# Fitting a nanobody to the strands of a transposase

The surface this nanobody covers is mostly β-strands and their adjoining loops, where hydrophobic side chains mingle with histidines and tyrosines. It belongs to the target, an IS200/IS605 family transposase from Flavobacterium.

Target sequence, possibly a single domain: MSRRDCIKWQIHIHFVFAVKYRKAIIHKNWRDELFKYISGIIKNNNHKLLAINGVSDYVPILIGIRPVQSISELMKTVKQNSSKWINENKYINSHFEWQEGDMEHFYIVNLN

Starting nanobody: EVQLVESGGGLVQAGGSLRLSCVASGILSSDTPTAWYRQPPGNERDWVATIVHRFLFYADSVKGRFTVSRDNAKNTLYLQMNSLEPEDTATYYCWDSSRQIWGQGTLVTVSS

Predicted starting complex, target first:
């Protein structure tokens, strides 16, 4: 079977999001709601959420991505929409932000 | 250069247990994902479990039955598989994100 005949872009992305300054502010009482919201963002962008977990300052995510959207655009969408959602629902008393740049890691798995 | 070698596969009856090992010939970083995937006969390779730092992720189909772990001193990734079902029959592969490499696989057959 040639590579071109079998190109189903099964690409998995491991993302890791950290809260800005590693503040431990994602408390258990709303953490599951955050995961549901992020799941919705990923599904609405026609990708598949494979796993999400996290603690108070750190959220690793595994996604099956379709190659119709750049990884950078998806990451931006998830971070912007989830931070906006956290702040609008006032889950914390301060302004929530994800850590930018150097704390953002993703790793591509190509299953072809 | 660095290679991954899976072992521990075999034939087991439903309800049984197996422990798979994945030995790396070089240092595995604990800060980057390492994962188990499996390929059932005639099917695509599916995600099973991932370990990154202290986080453990599992596919829904194996959650509660499988446990992934890492021994950094031995550069070894483990998959403890309990309560095995015939649907778990597959070739199991380990994957290292930092080098983007796969092992050659170990066959697990679960008989009813």
């Amino acid at each position: 079977m040639s590579r071109r005949d079998c190109i189903k872009w099964q690409i998995h992305i491991h993302f890791v999001f950290a809260v800005k300054y590693r503040k431990a502010i994602i408390h258990k009482n709303w953490r599951d709601e955050l995961f549901k919201y992020i799941s919705g963002i990923i599904k609405n962008n026609n990708h598949k959420l494979l796993a999400i977990n996290g603690v108070s300052d750190y959220v690793p995510i595994l996604i099956g991505i379709r190659p119709v959207q750049s990884i950078s655009e998806l990451m931006k969408t998830v971070k912007q929409n989830s931070s906006k959602w956290i702040n609008e629902n006032k889950y914390i008393n301060s302004h929530f932000e994800w850590q930018e740049g150097d704390m953002e890691h993703f790793y591509i798995v190509n299953l072809n | 250069e660095v290679q991954l070698v899976e072992s521990g596969g075999g034939l087991v009856q439903a309800g049984g247990s197996l422990r798979l090992s994945c030995v790396a010939s070089g240092i595995l970083s604990s800060d980057t994902p390492t994962a188990w995937y499996r390929q059932p006969p005639g099917n695509e390779r599916d995600w099973v479990a991932t370990i990154v730092h202290r986080f453990l992720f599992y596919a829904d189909s194996v959650k509660g039955r499988f446990t992934v772990s890492r021994d950094n001193a031995k550069n070894t990734l483990y998959l403890q598989m309990n309560s095995l079902e015939p649907e778990d029959t597959a070739t199991y592969y380990c994957w290292d994100s930092s080098r983007q490499i796969w092992g050659q696989g170990t066959l697990v057959t679960v008989s009813s």

Every structure and binding verdict here comes from prediction rather than experiment. Numbering runs sequentially along each chain, not by an antibody scheme.

At the start, the binder's CDR1 loop lies against target H14 and Y107, CDR2 reaches target H14 and the stretch from A51 to P60, and CDR3 follows target Y107 to V109. Framework residues extend the footprint. Each variant makes a mutation in the running best binder, and replaces it only if predicted binding improves.

## T32D

Would T32D, in CDR1, leave the binder holding the target any differently from the starting design?

Result: No, predicted binding is essentially the same. Threonine rests against target Y107, and aspartate keeps that contact while adding a hydrogen bond. An extra bond is not automatically a gain, and T32 stays.

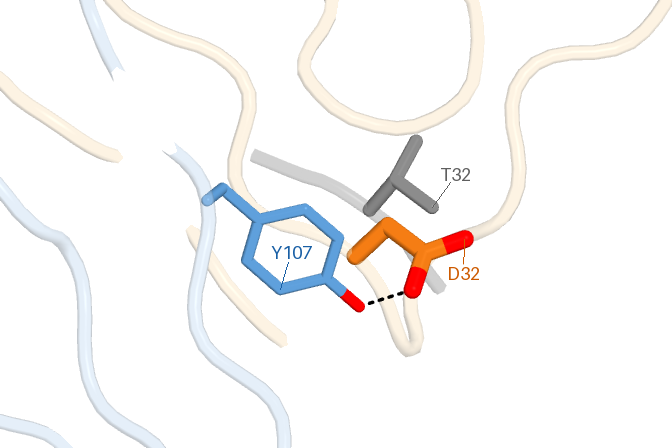
T32D beside target Y107, with the old side chain in gray, the new one in orange and the target in blue. Each close-up shows one of several predicted models, with close polar atoms joined by dashes; the text counts only contacts that most of the models share.

## Q100Y

Does Q100Y, in CDR3, leave binding unchanged?

Result: No, predicted binding goes up. Glutamine hydrogen-bonds to the backbone of target I108. Tyrosine preserves that bond and also lies against I108, so it probably helps by burying more surface. Q100Y is carried forward.

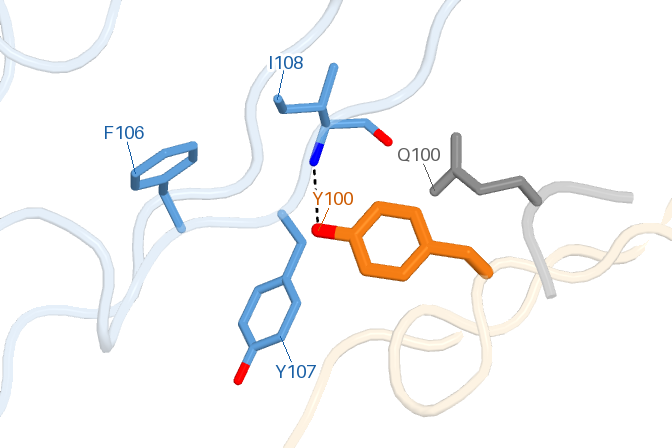
Q100Y with target F106, Y107 and I108.

## W95V

Is W95V, in CDR3, a help, a hindrance or neither?

Result: Neither, by the prediction. The much smaller valine still reaches target V109, as tryptophan does. Elsewhere, binder E44 meets target K8, binder S98 meets target Y107, and binder H53 hydrogen-bonds to target Y58. These bring no net advantage, and W95 stays.

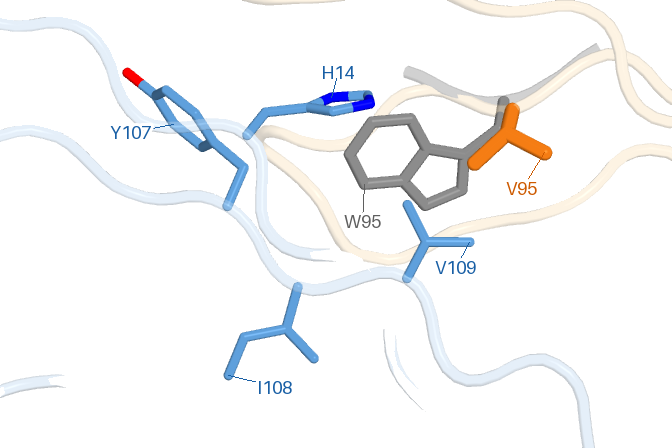
W95V with target H14, Y107, I108 and V109.

## T32N

In which direction does T32N shift affinity?

Result: Upward, according to the model. Asparagine keeps threonine's contact with target Y107 and adds a hydrogen bond to it, while binder R45 gains one to the backbone of target L111. Since aspartate also bonds to Y107 without benefit, the neutral amide may cost less to pull out of water. T32N joins Q100Y in the running best.

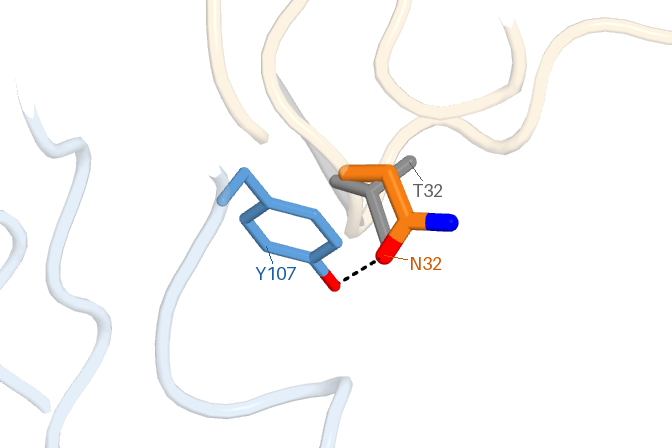
T32N beside target Y107.

## T50Y

Does T50Y, in CDR2, bring stronger binding than the running best?

Result: No, predicted binding weakens. Threonine touches target H14, and tyrosine reaches both H14 and L62. Binder W47 gains contact with target A51, but binder N32 no longer nestles against target Y107. The large ring may fit only by disturbing the surrounding interface.

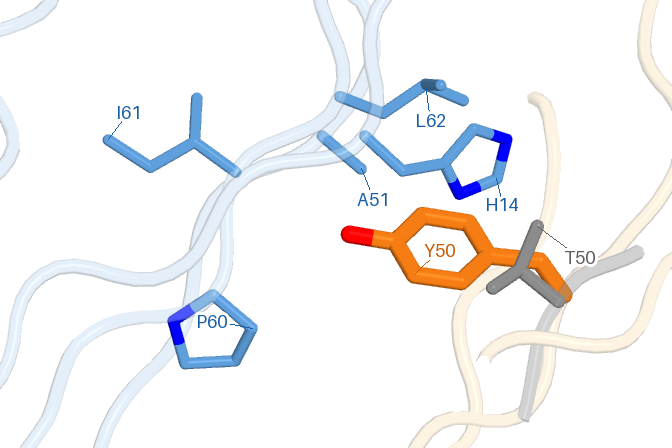
T50Y with target H14, A51, P60 and L62.

## W95T

Would W95T make the binder hold the target any differently?

Result: Yes, far more weakly in the model. Here tryptophan lies against target H14 and V109, whereas threonine finds no lasting contact. The binder shifts: its N32 and S97 lose their packing against target Y107, and its R45 loses the bond to target L111. Similarly sized valine is tolerated in an earlier background, which suggests that hydrophobic character matters more here than bulk.

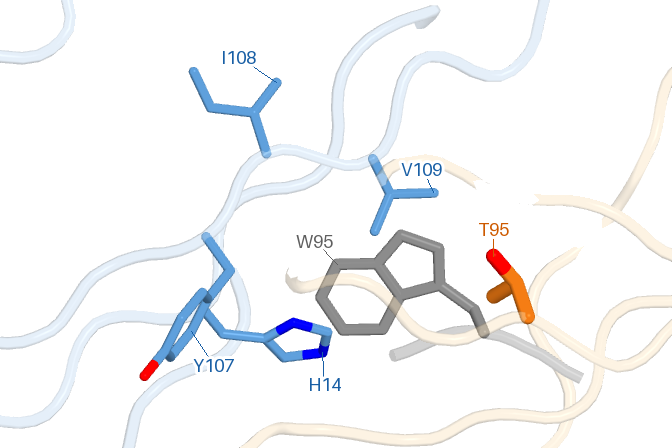
W95T with target H14, Y107, I108 and V109.

## F55W

Does F55W, in CDR2, leave binding as it is?

Result: No, predicted binding goes down. Phenylalanine settles among target N53, G54, V55, Y58 and P60. Tryptophan retains only V55 and Y58, and binder F57 loses target I52, although binder W47 gains target A51. The larger ring seems unable to seat itself as fully.

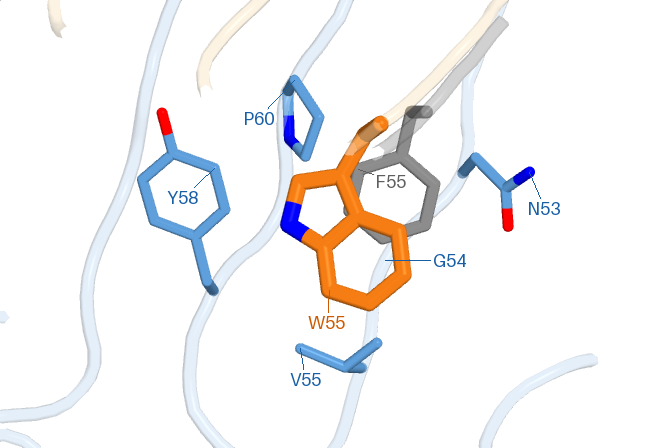
F55W with target N53, G54, V55, Y58 and P60.

## F55I

What is your verdict on F55I: help, hindrance or neither?

Result: Neither, as computed. Isoleucine gives up target Y58 but keeps N53, G54, V55 and P60, and binder W47 again picks up target A51. A hydrophobic side chain that fits this patch apparently need not be aromatic. With no gain, F55 stays.

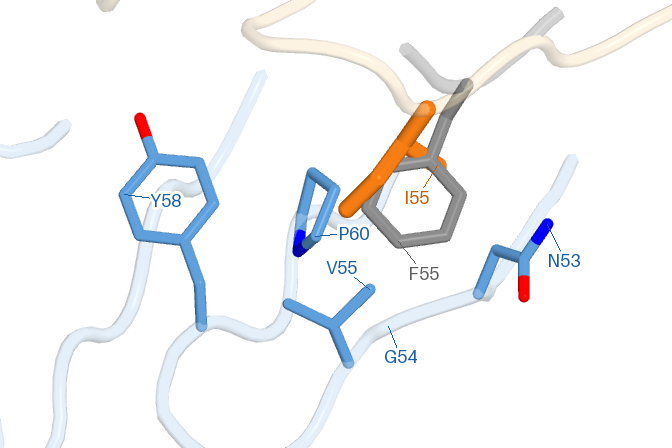
F55I with target N53, G54, V55, Y58 and P60.

## T50V

Which way does T50V move affinity?

Result: Sharply downward, in the prediction. Threonine sits against target H14, but with valine the binder cannot be placed reliably, so there are no new contacts to read. Valine nearly matches threonine's shape, with a methyl in place of the hydroxyl. That hydroxyl may matter, although the hydrogen bond from T50 to target H14 in the starting design is not seen in the running best.

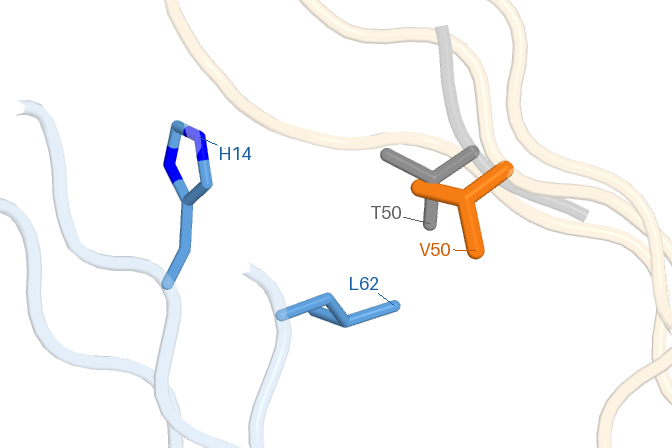
T50V with target H14 and L62.

## P33G

Does P33G, in CDR1, strengthen binding?

Result: No, modelled binding weakens. Proline touches target H14 and Y107, while glycine holds on to neither. Binder V52 and H53 also lose target P60 and Y58, respectively, though binder W47 gains target A51. Removing the ring probably costs both contact surface and loop rigidity.

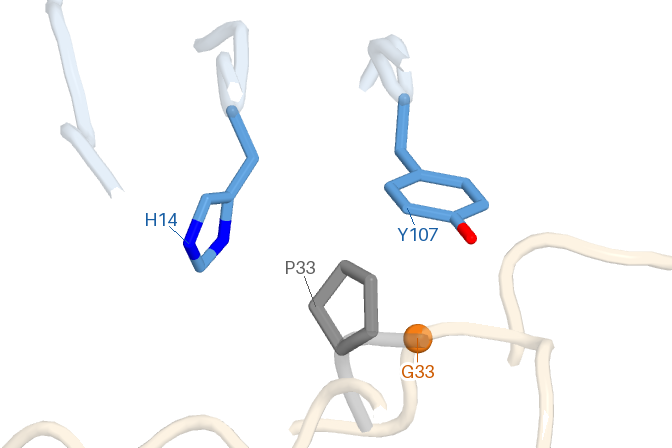
P33G with target H14 and Y107.

## N32H

Would the N32H variant bind any differently from the running best?

Result: Yes, it is predicted to bind more weakly. Histidine still touches target Y107 but lacks asparagine's hydrogen bond, perhaps because its ring cannot adopt the same geometry. Also lost are the links from binder R45 to target L111, binder V52 to target P60, and binder W95 to target H14.

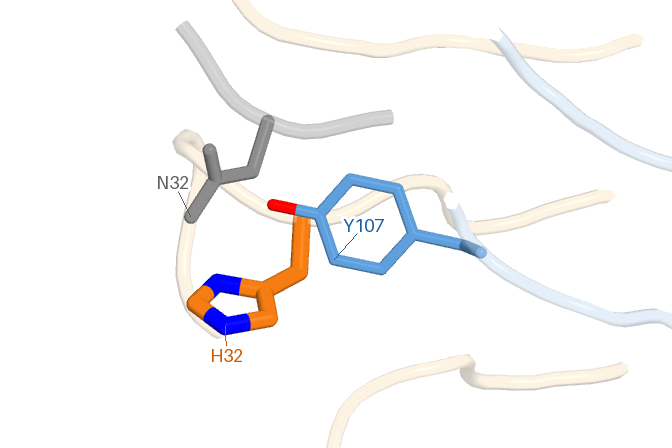
N32H beside target Y107.

## V52Y

Does V52Y, in CDR2, leave binding unchanged?

Result: No, computed binding goes up. Valine reaches only target P60, whereas tyrosine spans H14, V16 and P60. The broader coverage appears to outweigh the loss of binder R45's bond to target L111 and binder W95's contact with target H14. V52Y is carried forward with T32N/Q100Y.

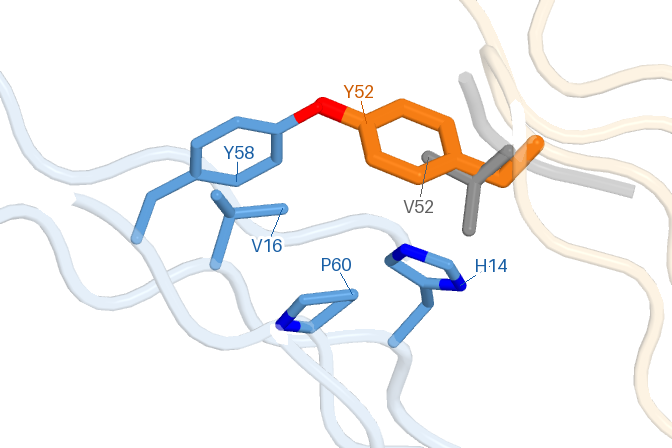
V52Y with target H14, V16, Y58 and P60.

## P33K

Does P33K help binding, hinder it or do neither?

Result: It is a large hindrance in the model. Lysine abandons proline's partners, target H14 and Y107, for contact with F106 and a salt bridge to E104. However, binder D31 now sits near the like charge of target E104, and binder N32 loses its bond to target Y107. Binder Y37 also trades target V109 and L111 for I108 and N110. The salt bridge seems too little to pay for this rearrangement.

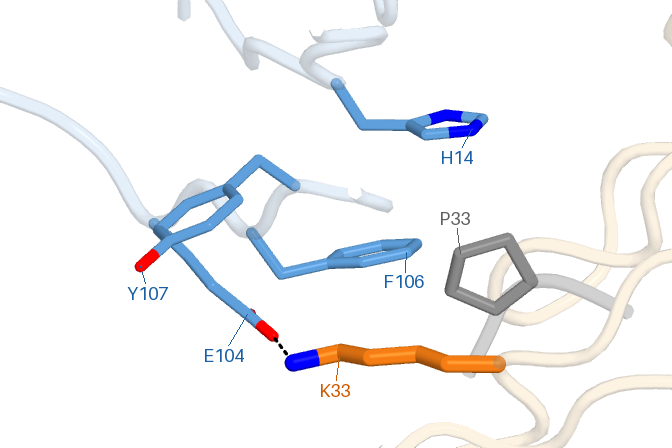
P33K with target H14, E104, F106 and Y107.

## F57M

In which direction does F57M, in CDR2, shift affinity?

Result: Downward; affinity is expected to drop. Phenylalanine covers target A51, I52, N53 and P60, and methionine keeps all but I52. Although also hydrophobic, a flexible chain probably covers this surface less well than a flat ring.

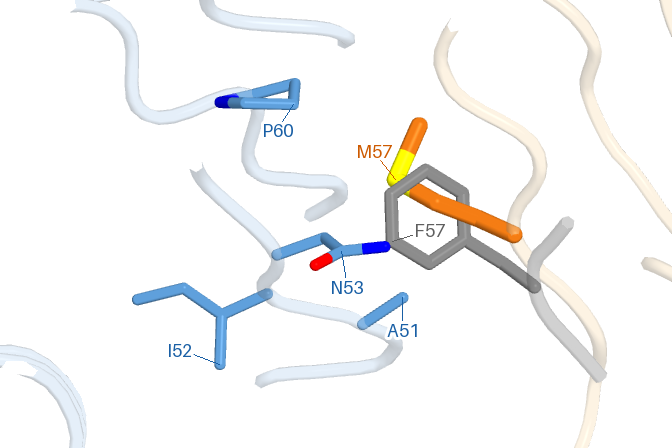
F57M with target A51, I52, N53 and P60.

## P33S

Does P33S give stronger binding than the running best?

Result: No, predicted binding roughly matches it. Serine keeps proline's contacts with target H14 and Y107 and adds a hydrogen bond to H14. Binder T50 and F57 settle against target L62, but binder N32 loses its bond to target Y107. The gains and the loss may cancel, and P33 stays.

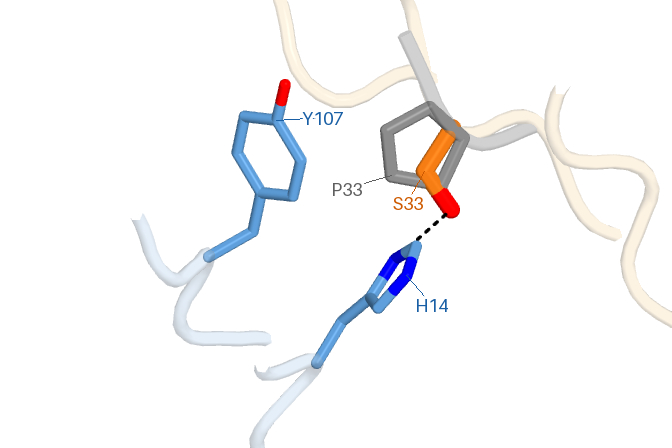
P33S with target H14 and Y107.

## F55Y

Would F55Y change how well the binder holds the target?

Result: Yes, predicted binding is far weaker. Phenylalanine occupies the patch around target G54, V55 and P60, while the tyrosine variant has no dependable placement. Its added hydroxyl may lack room or a bonding partner there.

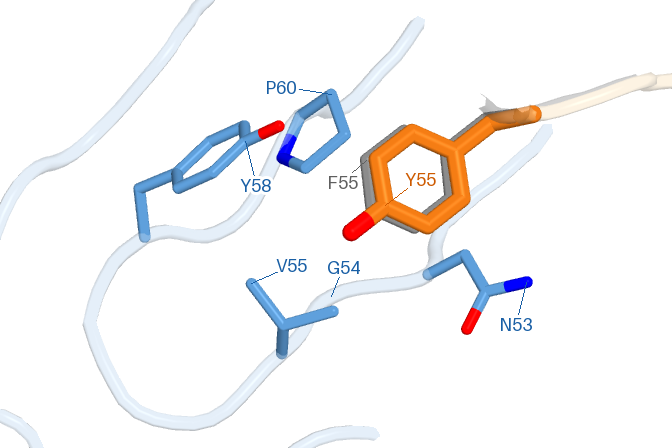
F55Y, laid onto the earlier design's pose, with target N53, G54, V55, Y58 and P60.

## F55Q

Is binding unchanged by F55Q?

Result: No, it falls steeply in the prediction. The binder's position is again too uncertain to show what replaces phenylalanine's contacts. Because isoleucine is tolerated, glutamine's polarity is a likelier cause than the missing ring.

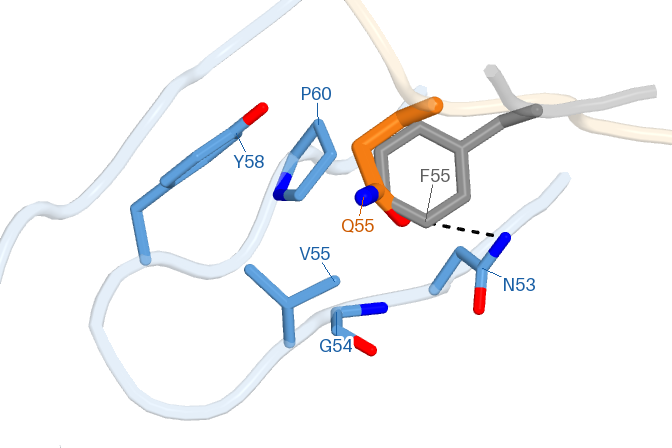
F55Q with target N53, G54, V55, Y58 and P60.

## T50I

Would you call T50I a help, a hindrance or neither?

Result: A hindrance to predicted binding. In this running best, threonine only grazes target H14 and L62. Isoleucine makes firmer contact with L62, and binder W47 gains target H12, so the contacts do not explain the decline. Together with tyrosine and valine, it suggests a preference for a small, polar side chain.

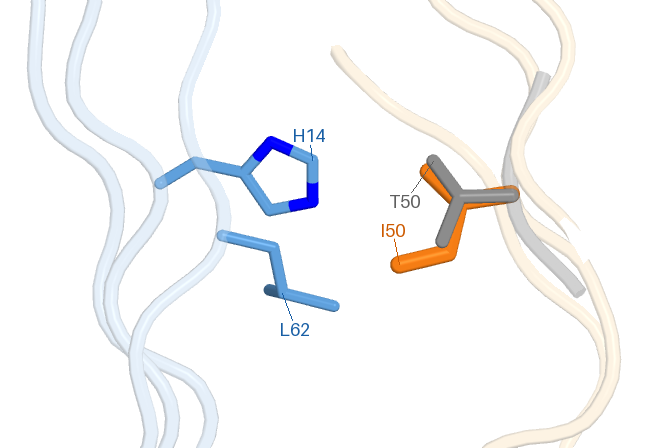
T50I with target H14 and L62.

## F57N

Which way does affinity go with F57N?

Result: Downward, as modelled. Asparagine keeps target A51 but loses phenylalanine's contacts with I52, N53 and P60. Target H14 loses binder Y52 and gains binder T50 and W95, while binder R45 regains its bond to target L111. As with methionine, reduced coverage is the likely cost.

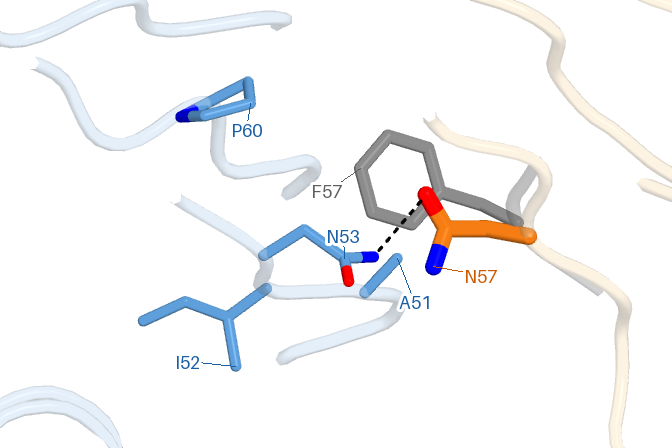
F57N with target A51, I52, N53 and P60.

## What this target wants from a binder

The overall best design is T32N/V52Y/Q100Y. It is predicted to bind far better than the start, with moderate confidence in the modelled interface.

Final sequence: EVQLVESGGGLVQAGGSLRLSCVASGILSSDNPTAWYRQPPGNERDWVATIYHRFLFYADSVKGRFTVSRDNAKNTLYLQMNSLEPEDTATYYCWDSSRYIWGQGTLVTVSS

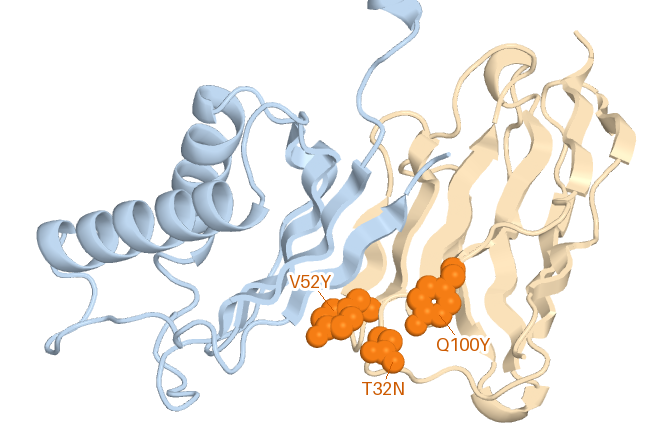
The final complex, with the target in pale blue, the binder in pale orange and the T32N/V52Y/Q100Y side chains as orange spheres.

The predictions favor broad CDR2 coverage around target P60. Tyrosine at binder position 52 extends to target H14 and V16, and phenylalanine at binder 57 does better than methionine or asparagine. Binder 55 suits phenylalanine or isoleucine; avoid tryptophan and especially tyrosine or glutamine. At binder 50, threonine beats every replacement tried, even valine.

In CDR1, they favor asparagine at binder 32, hydrogen-bonded to target Y107. Binder 33 suits a compact proline or serine against target H14 and Y107, while glycine and particularly lysine do poorly.

In CDR3, they favor tryptophan or valine at binder 95, against target V109, over polar threonine. Tyrosine at binder 100 helps when introduced, although its contact with target I108 is not evident in the final model.

The framework completes the modelled interface, though no variant tests it. Binder Y37 and W102 cover target V109 and L111, binder W47 meets target L50, A51 and L62, and binder Y37 and E44 hydrogen-bond to target H12 and Q10, respectively. Overall, the predictions favor well-fitted nonpolar contact and neutral hydrogen bonding, with each new interaction weighed against what it displaces.